# Fitting a minibinder to the loops of a DUF2716 protein

A tryptophan on a loop stood out at this site, with much of the starting binder gathered around it. It belonged to the target, a DUF2716 domain-containing protein from Oscillospiraceae, and its partner was a 67-residue minibinder. Every structure and outcome here was computed, with no assay behind it.

Target sequence: MQIILDEKEYLEIWDKVYAEYRFQREADEWLQLPLPHKKYRLRQLWTDEQEQLVNSIFSRLCPQTMYALDWQHDCFLFSPAENIPQNYWFHDTERNCNVYFPCYYPNGDFHFFLSSDRQLGLFGHPWREEIYVMGNALIAEFDHMQDQLDLAECP

Starting binder: MPDYHRLRIPGVETPEDIEALAAKLRAMTEEEREAYIAANALSKDGEPPPPSNPEFVAAYLRKHLGR

Here is the predicted structure of the unmutated complex.
Amino acid sequence: MQIILDEKEYLEIWDKVYAEYRFQREADEWLQLPLPHKKYRLRQLWTDEQEQLVNSIFSRLCPQTMYALDWQHDCFLFSPAENIPQNYWFHDTERNCNVYFPCYYPNGDFHFFLSSDRQLGLFGHPWREEIYVMGNALIAEFDHMQDQLDLAECP
Amino acid sequence: MPDYHRLRIPGVETPEDIEALAAKLRAMTEEEREAYIAANALSKDGEPPPPSNPEFVAAYLRKHLGR
């Protein structure tokens, strides 16, 4: 995985999230997505097995580079094939800061996982414990895995 | 980009403090954890209180403290 260190690239991807996905933290519909999407409630934090299940879905559907966007923190380019461990972090001595790679569950903050072609997305709200799943292929996978991922559909 | 803080716990400044807090929260009942987090939450109109799960709290504090 690579940290998005280029400030212009960092700001451009967040401009897309705010402008095109209409990210509004406190709105009932905190995103307005331009592609087919479905909203689910999360009953509890995902286990390591559940995180690996989500990663296997992305490995099949999105074998290329993905964005891992952690709101107000370092953001990344990565591939699901890297199998980045749970709770992965390190100290960056050059920038004198801790670097935390976000898990798929919105643990601690808003997490936005987005395919490089921007056709598939998994977007999570940490306080409301809910996700948006964007893209028909990804929605079909999450519907099939609803029990395994301990998801509830939103009304 | 505005600073967004939902949780501020006195005396938690270092990674060691975060680990100690997580251990303390794990030893509580769910009701006790909810009360503890509610007492230390920063109010935001229209938002629920922060989750009380110890692993969520630790993840939040690791990202937001020391910045």

That tryptophan, target W127, touched binder loop residues Y4, R6, P48 and P51, along with F56 and Y60 on helix 3. The helix also lay against the target's N107–D109 loop, and its K63 formed a salt bridge with target D70. Each design below was made from the best one so far, the baseline, and compared with it.

## E47V + N53E

With E47V + N53E, the binder was predicted to grip the target worse. Both positions were in binder loops: E47 had sat near the like-charged target E26, and N53 against target L45. Removing a repulsion might have been expected to help, but the variant could not be placed reliably, so the cause remained unclear.

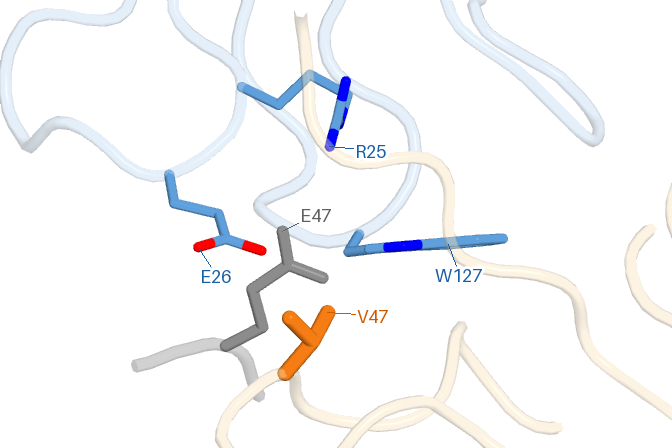
E47V laid onto the earlier pose, with the old side chain gray, the new one orange and target R25, E26 and W127 blue. These views use one predicted model apiece and draw its polar contacts as dashes; some don't hold up in repeat predictions, and the text doesn't count them.

## R6E + F56W

As a result of R6E + F56W, predicted affinity increased. Binder W56 kept the phenylalanine's contacts with target N107, G108, P126 and W127 and added a hydrogen bond to the P126 backbone. An indole has an NH to donate where a phenyl ring has none, a plausible benefit that was not tested alone.

Binder E6 only grazed target W127, where R6 had rested. The pose shifted, bringing binder H5, A41 and S43 to that tryptophan and moving binder E47 away from target E26. This became the baseline.

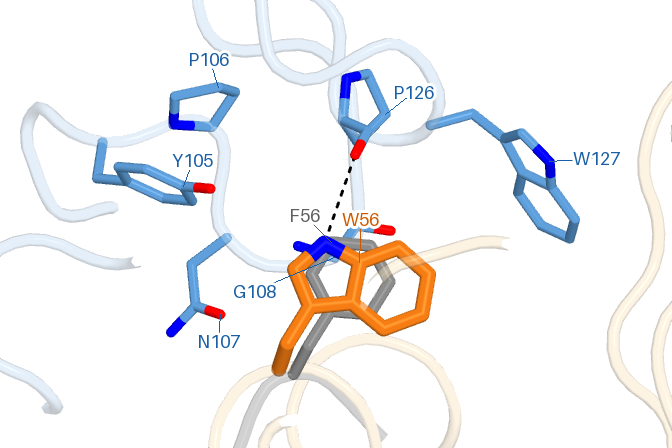
F56W among target Y105, P106, N107, G108, P126 and W127.

## K44R + A59M

In silico, K44R + A59M lowered affinity for the target. Binder loop residue K44 had hydrogen-bonded to the backbone of target E26, whereas arginine merely brushed target R25. On helix 3, M59 kept target N107 and reached L45, but binder S43 and P48 lost their hydrogen bonds to target W127. The extra hydrophobic contact may not have repaid those losses.

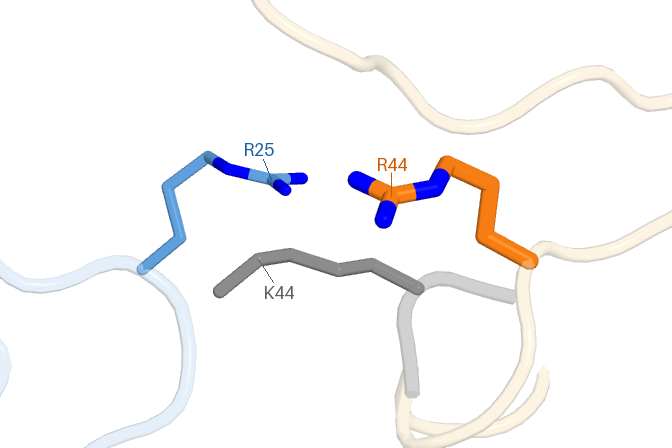
K44R near target R25, with the old binder laid onto the new pose.

## P48Y + K63T

Carrying P48Y + K63T, the binder was predicted to bind far worse than the baseline. Binder K63 had paired with target D70 and hydrogen-bonded to H111 and the N107 backbone. The short, neutral threonine only leaned on target Y100. Binder Y48 traded proline's backbone hydrogen bond to target W127 for contacts with D28 and R128. In the shifted pose, binder R67 took over target D70, apparently without compensating.

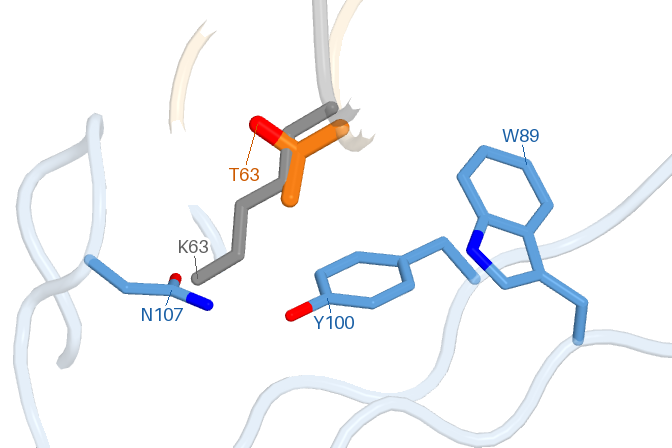
K63T near target W89, Y100 and N107, with the old binder laid onto the new pose.

## E6D + K44H

With E6D + K44H, the modelled grip was far weaker, and no trustworthy pose emerged. Binder E6 had hardly engaged the target, while K44 had both lain against target E26 and bonded to its backbone. That made the lost lysine the likelier cause, though the mutations were not separated.

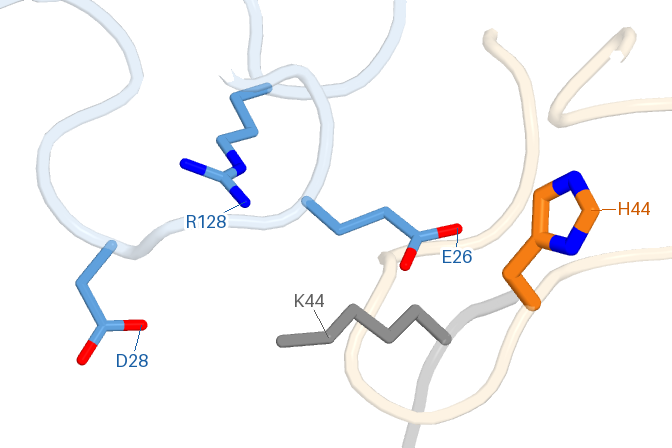
K44H beside target E26, D28 and R128.

## P48L + H64M

As a result of P48L + H64M, computed affinity fell sharply, leaving the binder's placement uncertain. Methionine was a poor substitute for the hydrogen bond from helix residue H64 to target D109. Leucine may also have loosened the binder loop where the backbone of P48 had bonded to target W127.

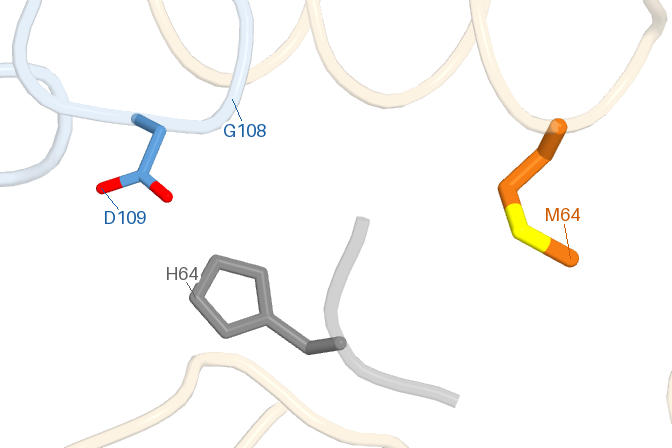
H64M laid onto the earlier pose, beside target G108 and D109.

## K44N + W56H

In silico, K44N + W56H greatly lowered affinity. Binder H56 still donated a hydrogen bond to the backbone of target P126 but lost N107 and G108, suggesting that ring size mattered as well as the donor. The pose moved: binder N44 met target W71, D109 and W127 instead of E26, while binder H5, A41 and S43 let go of W127.

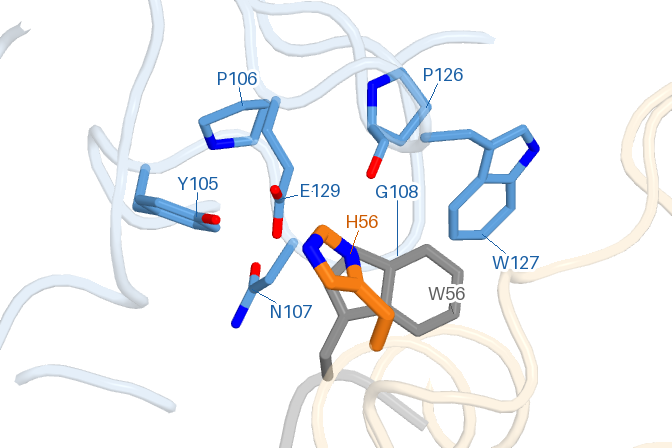
W56H among target Y105, N107, G108, P126 and W127.

## P50F + A59N

Carrying P50F + A59N, the binder was predicted to bind better than the baseline. Binder A59 had simply touched target N107. Asparagine hydrogen-bonded to target W89, Y100 and the N107 backbone, so an amide that both donates and accepts seemed well suited to this spot.

Binder F50 had no consistent contact, although P50 had touched target W127. Nearby, binder K44 gained a salt bridge with target E26 and binder E47 a hydrogen bond to W127. Both mutations were carried forward.

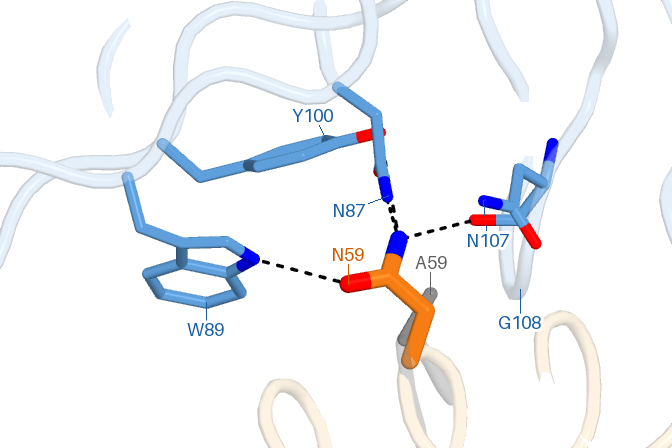
A59N among target N87, W89, Y100 and N107.

## K44Y + N59Q

With K44Y + N59Q, the predicted grip was far worse. Binder Y44 lost the salt bridge to target E26 and found no lasting partner. Binder Q59 rested against target L45 and N107 without asparagine's hydrogen bonds, perhaps because the extra methylene carried its amide out of position.

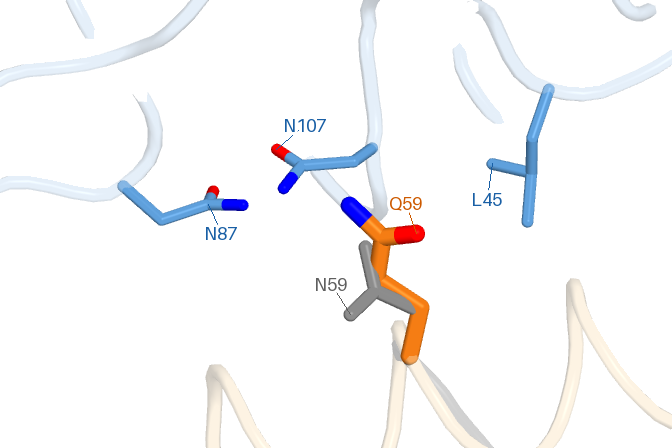
N59Q near target L45, N87 and N107, with the old binder laid onto the new pose.

## E47R + N59D

As a result of E47R + N59D, expected affinity dropped steeply, and the complex could not be modelled with confidence. In the baseline, binder E47 formed a salt bridge with target R128, which arginine would repel. Aspartate at binder position 59 kept asparagine's shape but added a charge and lacked its donor NH2. Either change could have been responsible.

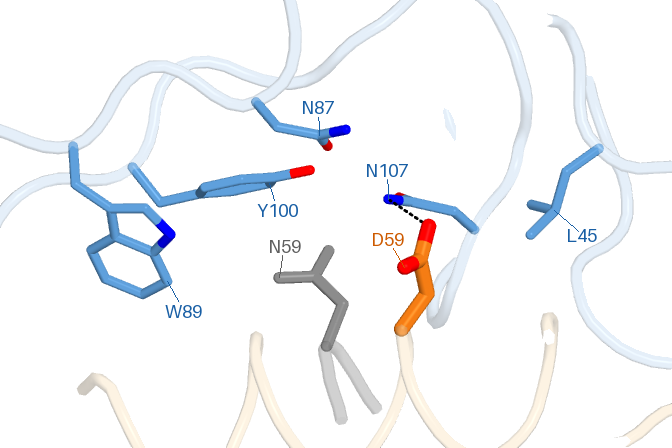
N59D among target L45, W89, Y100 and N107.

## W56I + K63L

In silico, W56I + K63L cut affinity severely and gave no dependable pose. Binder W56 had been hydrogen-bonding to the backbones of target P106 and P126, while binder K63 engaged target D70 and H111. Aliphatic side chains could supply none of that polar chemistry, so hydrophobic bulk alone seemed insufficient on this helix face.

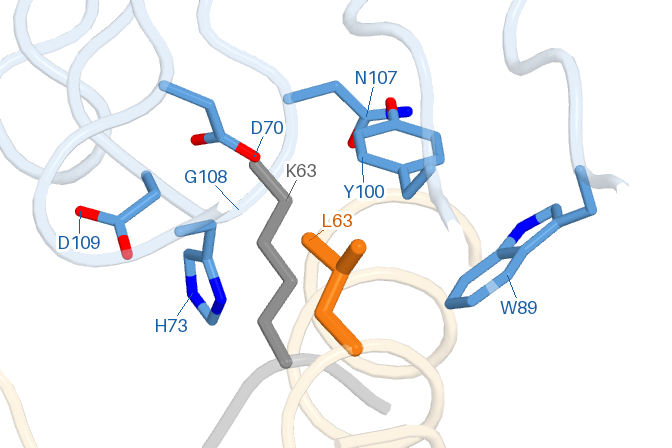
K63L among target D70, H73, W89, Y100 and D109.

## E47L + W56R

Carrying E47L + W56R, the binder was computed to bind far worse than the baseline, with its position unresolved. Leucine removed the acid that had paired with target R128. Arginine could still donate hydrogen bonds, but its flexible, charged chain probably made a poor replacement for a flat indole against target G108 and P126.

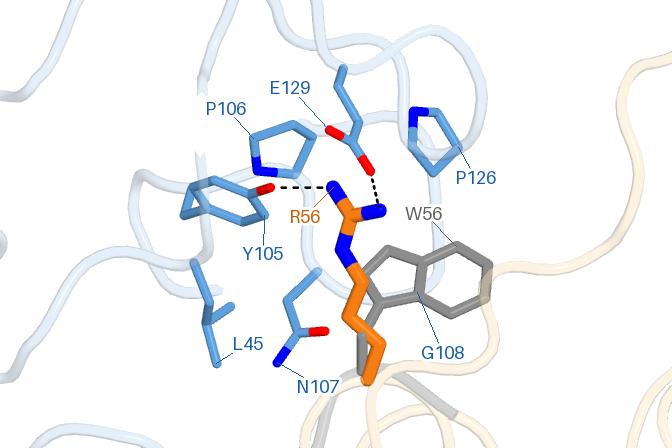
W56R among target P106, N107, G108, P126 and E129.

## E47K + R67E

With E47K + R67E, the binder was predicted to hold the target less well. Binder K47 lost glutamate's links to target W127 and R128, and the salt bridge from binder K44 to target E26 went too, suggesting a wider disturbance of the loop. At the binder's C-terminus, R67 had only skimmed target W89, and E67 made no regular contact.

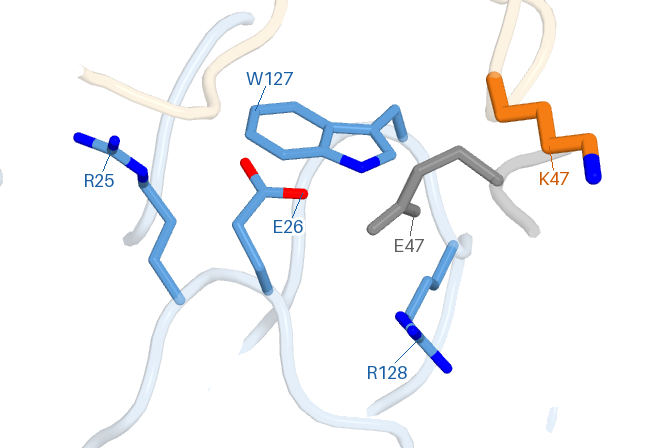
E47K near target R25, E26, W127 and R128.

## E47Q + K63I

As a result of E47Q + K63I, modelled affinity decreased greatly, and no reliable arrangement was found. The pair removed the binder charges facing target R128 and D70. Glutamine preserved glutamate's size and some hydrogen bonding, but branched isoleucine had neither lysine's reach nor its amine, which may have been the heavier loss.

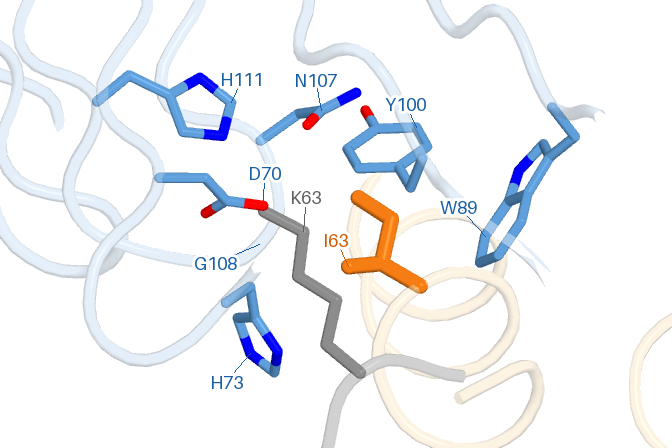
K63I among target D70, H73, W89, Y100 and H111.

## P48F + W56Q

In silico, P48F + W56Q reduced affinity by a wide margin. Binder Q56 hydrogen-bonded to target E129 and the G108 backbone but left P106 and P126, while binder F48 lay against target E26, H125 and W127. The pose shifted, and binder K44 and E47 lost their salt bridges. The new contacts were apparently worth less than those they displaced.

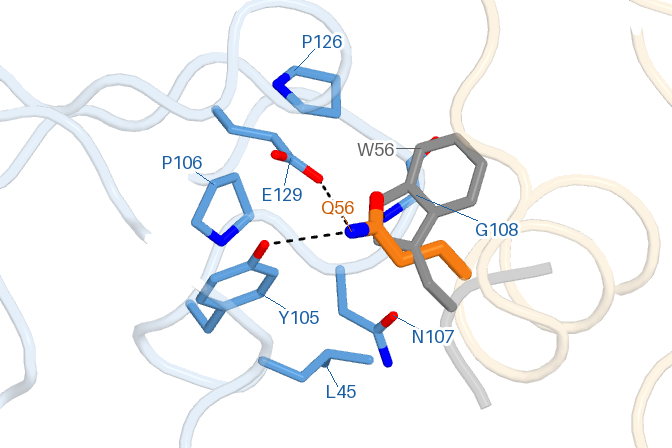
W56Q among target P106, N107, G108, P126 and E129.

## K44H + K63T

Carrying K44H + K63T, the binder was expected to bind far worse than the baseline, and its pose was uncertain. Both lysines had met target acids, E26 and D70 respectively. A mostly neutral histidine and a short threonine were unlikely to preserve those pairings, and each had already appeared in a design that fared badly.

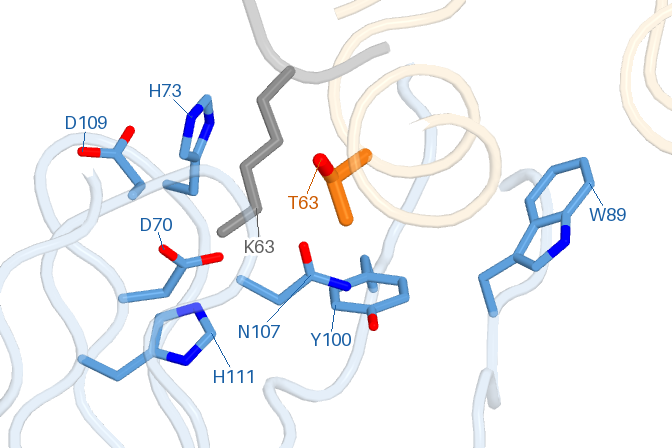
K63T among target D70, H73, W89, Y100 and H111.

## K44Y + N59A

With K44Y + N59A, the computed grip was much weaker. Binder Y44 again lost target E26. Alanine at position 59 scarcely reached target N107, and binder R62 and K63 came away from target W89. Because this design shared K44Y with the N59Q design, neither revealed the cost of losing asparagine alone.

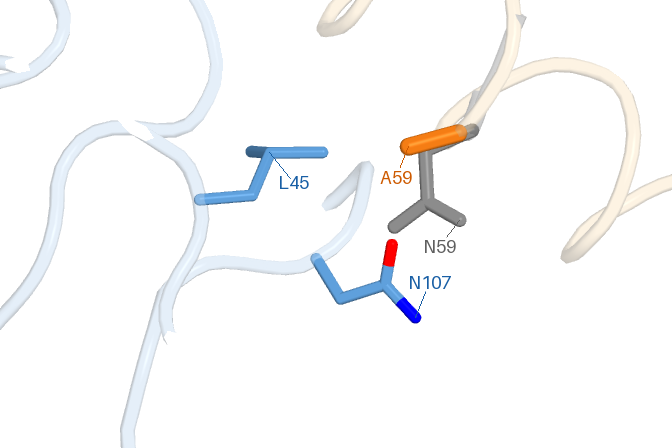
N59A near target L45 and N107, with the old binder laid onto the new pose.

## P10A + H64R

As a result of P10A + H64R, predicted affinity rose. Binder H64 had hydrogen-bonded to target D109, whereas arginine formed a salt bridge with it and also bonded to the backbone of target G108. A long cation with several donors plausibly suited an acid beside an accessible backbone. Binder position 10 had no persistent target contact before or after, though an indirect effect remained possible. Both mutations joined the baseline.

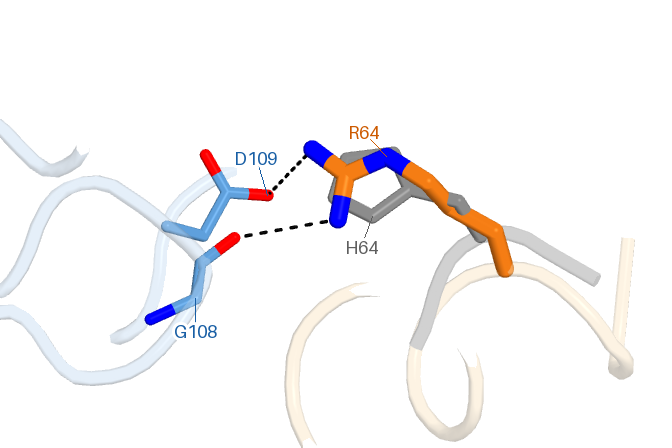
H64R beside target G108 and D109.

## E47S + P51Y

In silico, E47S + P51Y lowered affinity drastically and left no convincing pose. Serine lacked the length and charge with which binder E47 had engaged target W127 and R128. Binder P51 had nestled against target W127 and E129, where tyrosine may have been too bulky or left the loop too flexible.

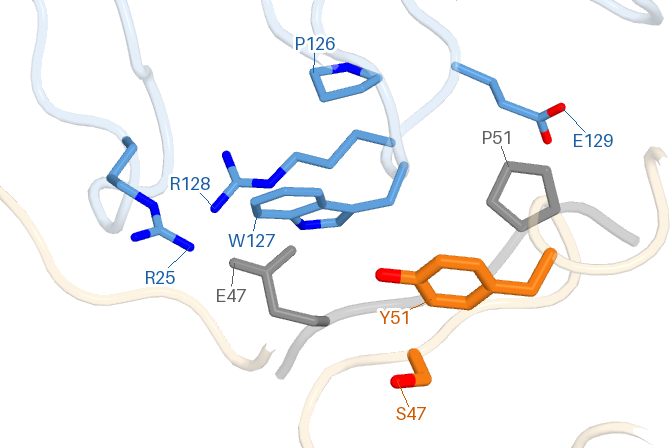
P51Y and E47S laid onto the earlier pose, near target R25, W127, R128 and E129.

## The final design

The best design overall carried R6E + P10A + P50F + F56W + A59N + H64R. It had a confidently modelled interface and was predicted to bind far better than the starting binder.

Final sequence: MPDYHELRIAGVETPEDIEALAAKLRAMTEEEREAYIAANALSKDGEPPFPSNPEWVANYLRKRLGR

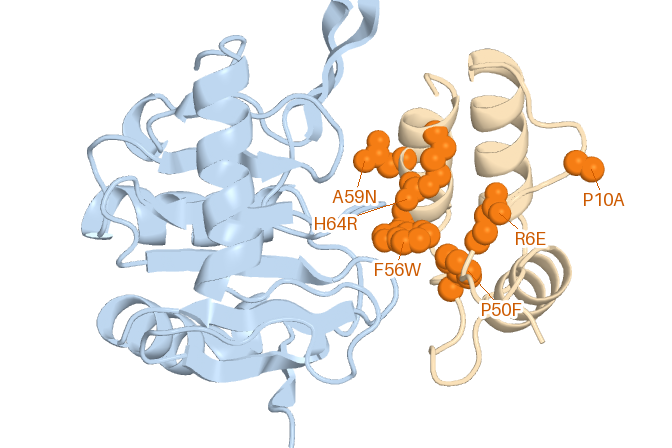
The whole final complex, with the target pale blue, the binder pale orange and side chains that differ from the start as orange spheres.

## What this target wanted from a binder

The predictions favored a helix 3 that combined close packing with specific polar contacts. Binder W56 supplied a large ring with a donor for the target backbone at P106 and P126, and binder N59 offered a short amide to target W89, Y100 and N107. The binder's long cations, K63 and R64, met target D70 and D109.

In the binder loop, the favored arrangement put positive K44 opposite target E26 and negative E47 opposite target R128. Binder P48 and P51 lay against target W127, joined in the final model by F50 and H5.

Since mutations always came in pairs, these preferences were inferences about individual positions. On that footing, the predictions argued against replacing the binder's W56, lengthening, trimming or charging N59, putting bulky residues in place of P48 or P51, and swapping the polar end of the helix for hydrophobic side chains. They also favored leaving binder K44, E47 and K63 alone, since every design that changed one of them fell below its baseline.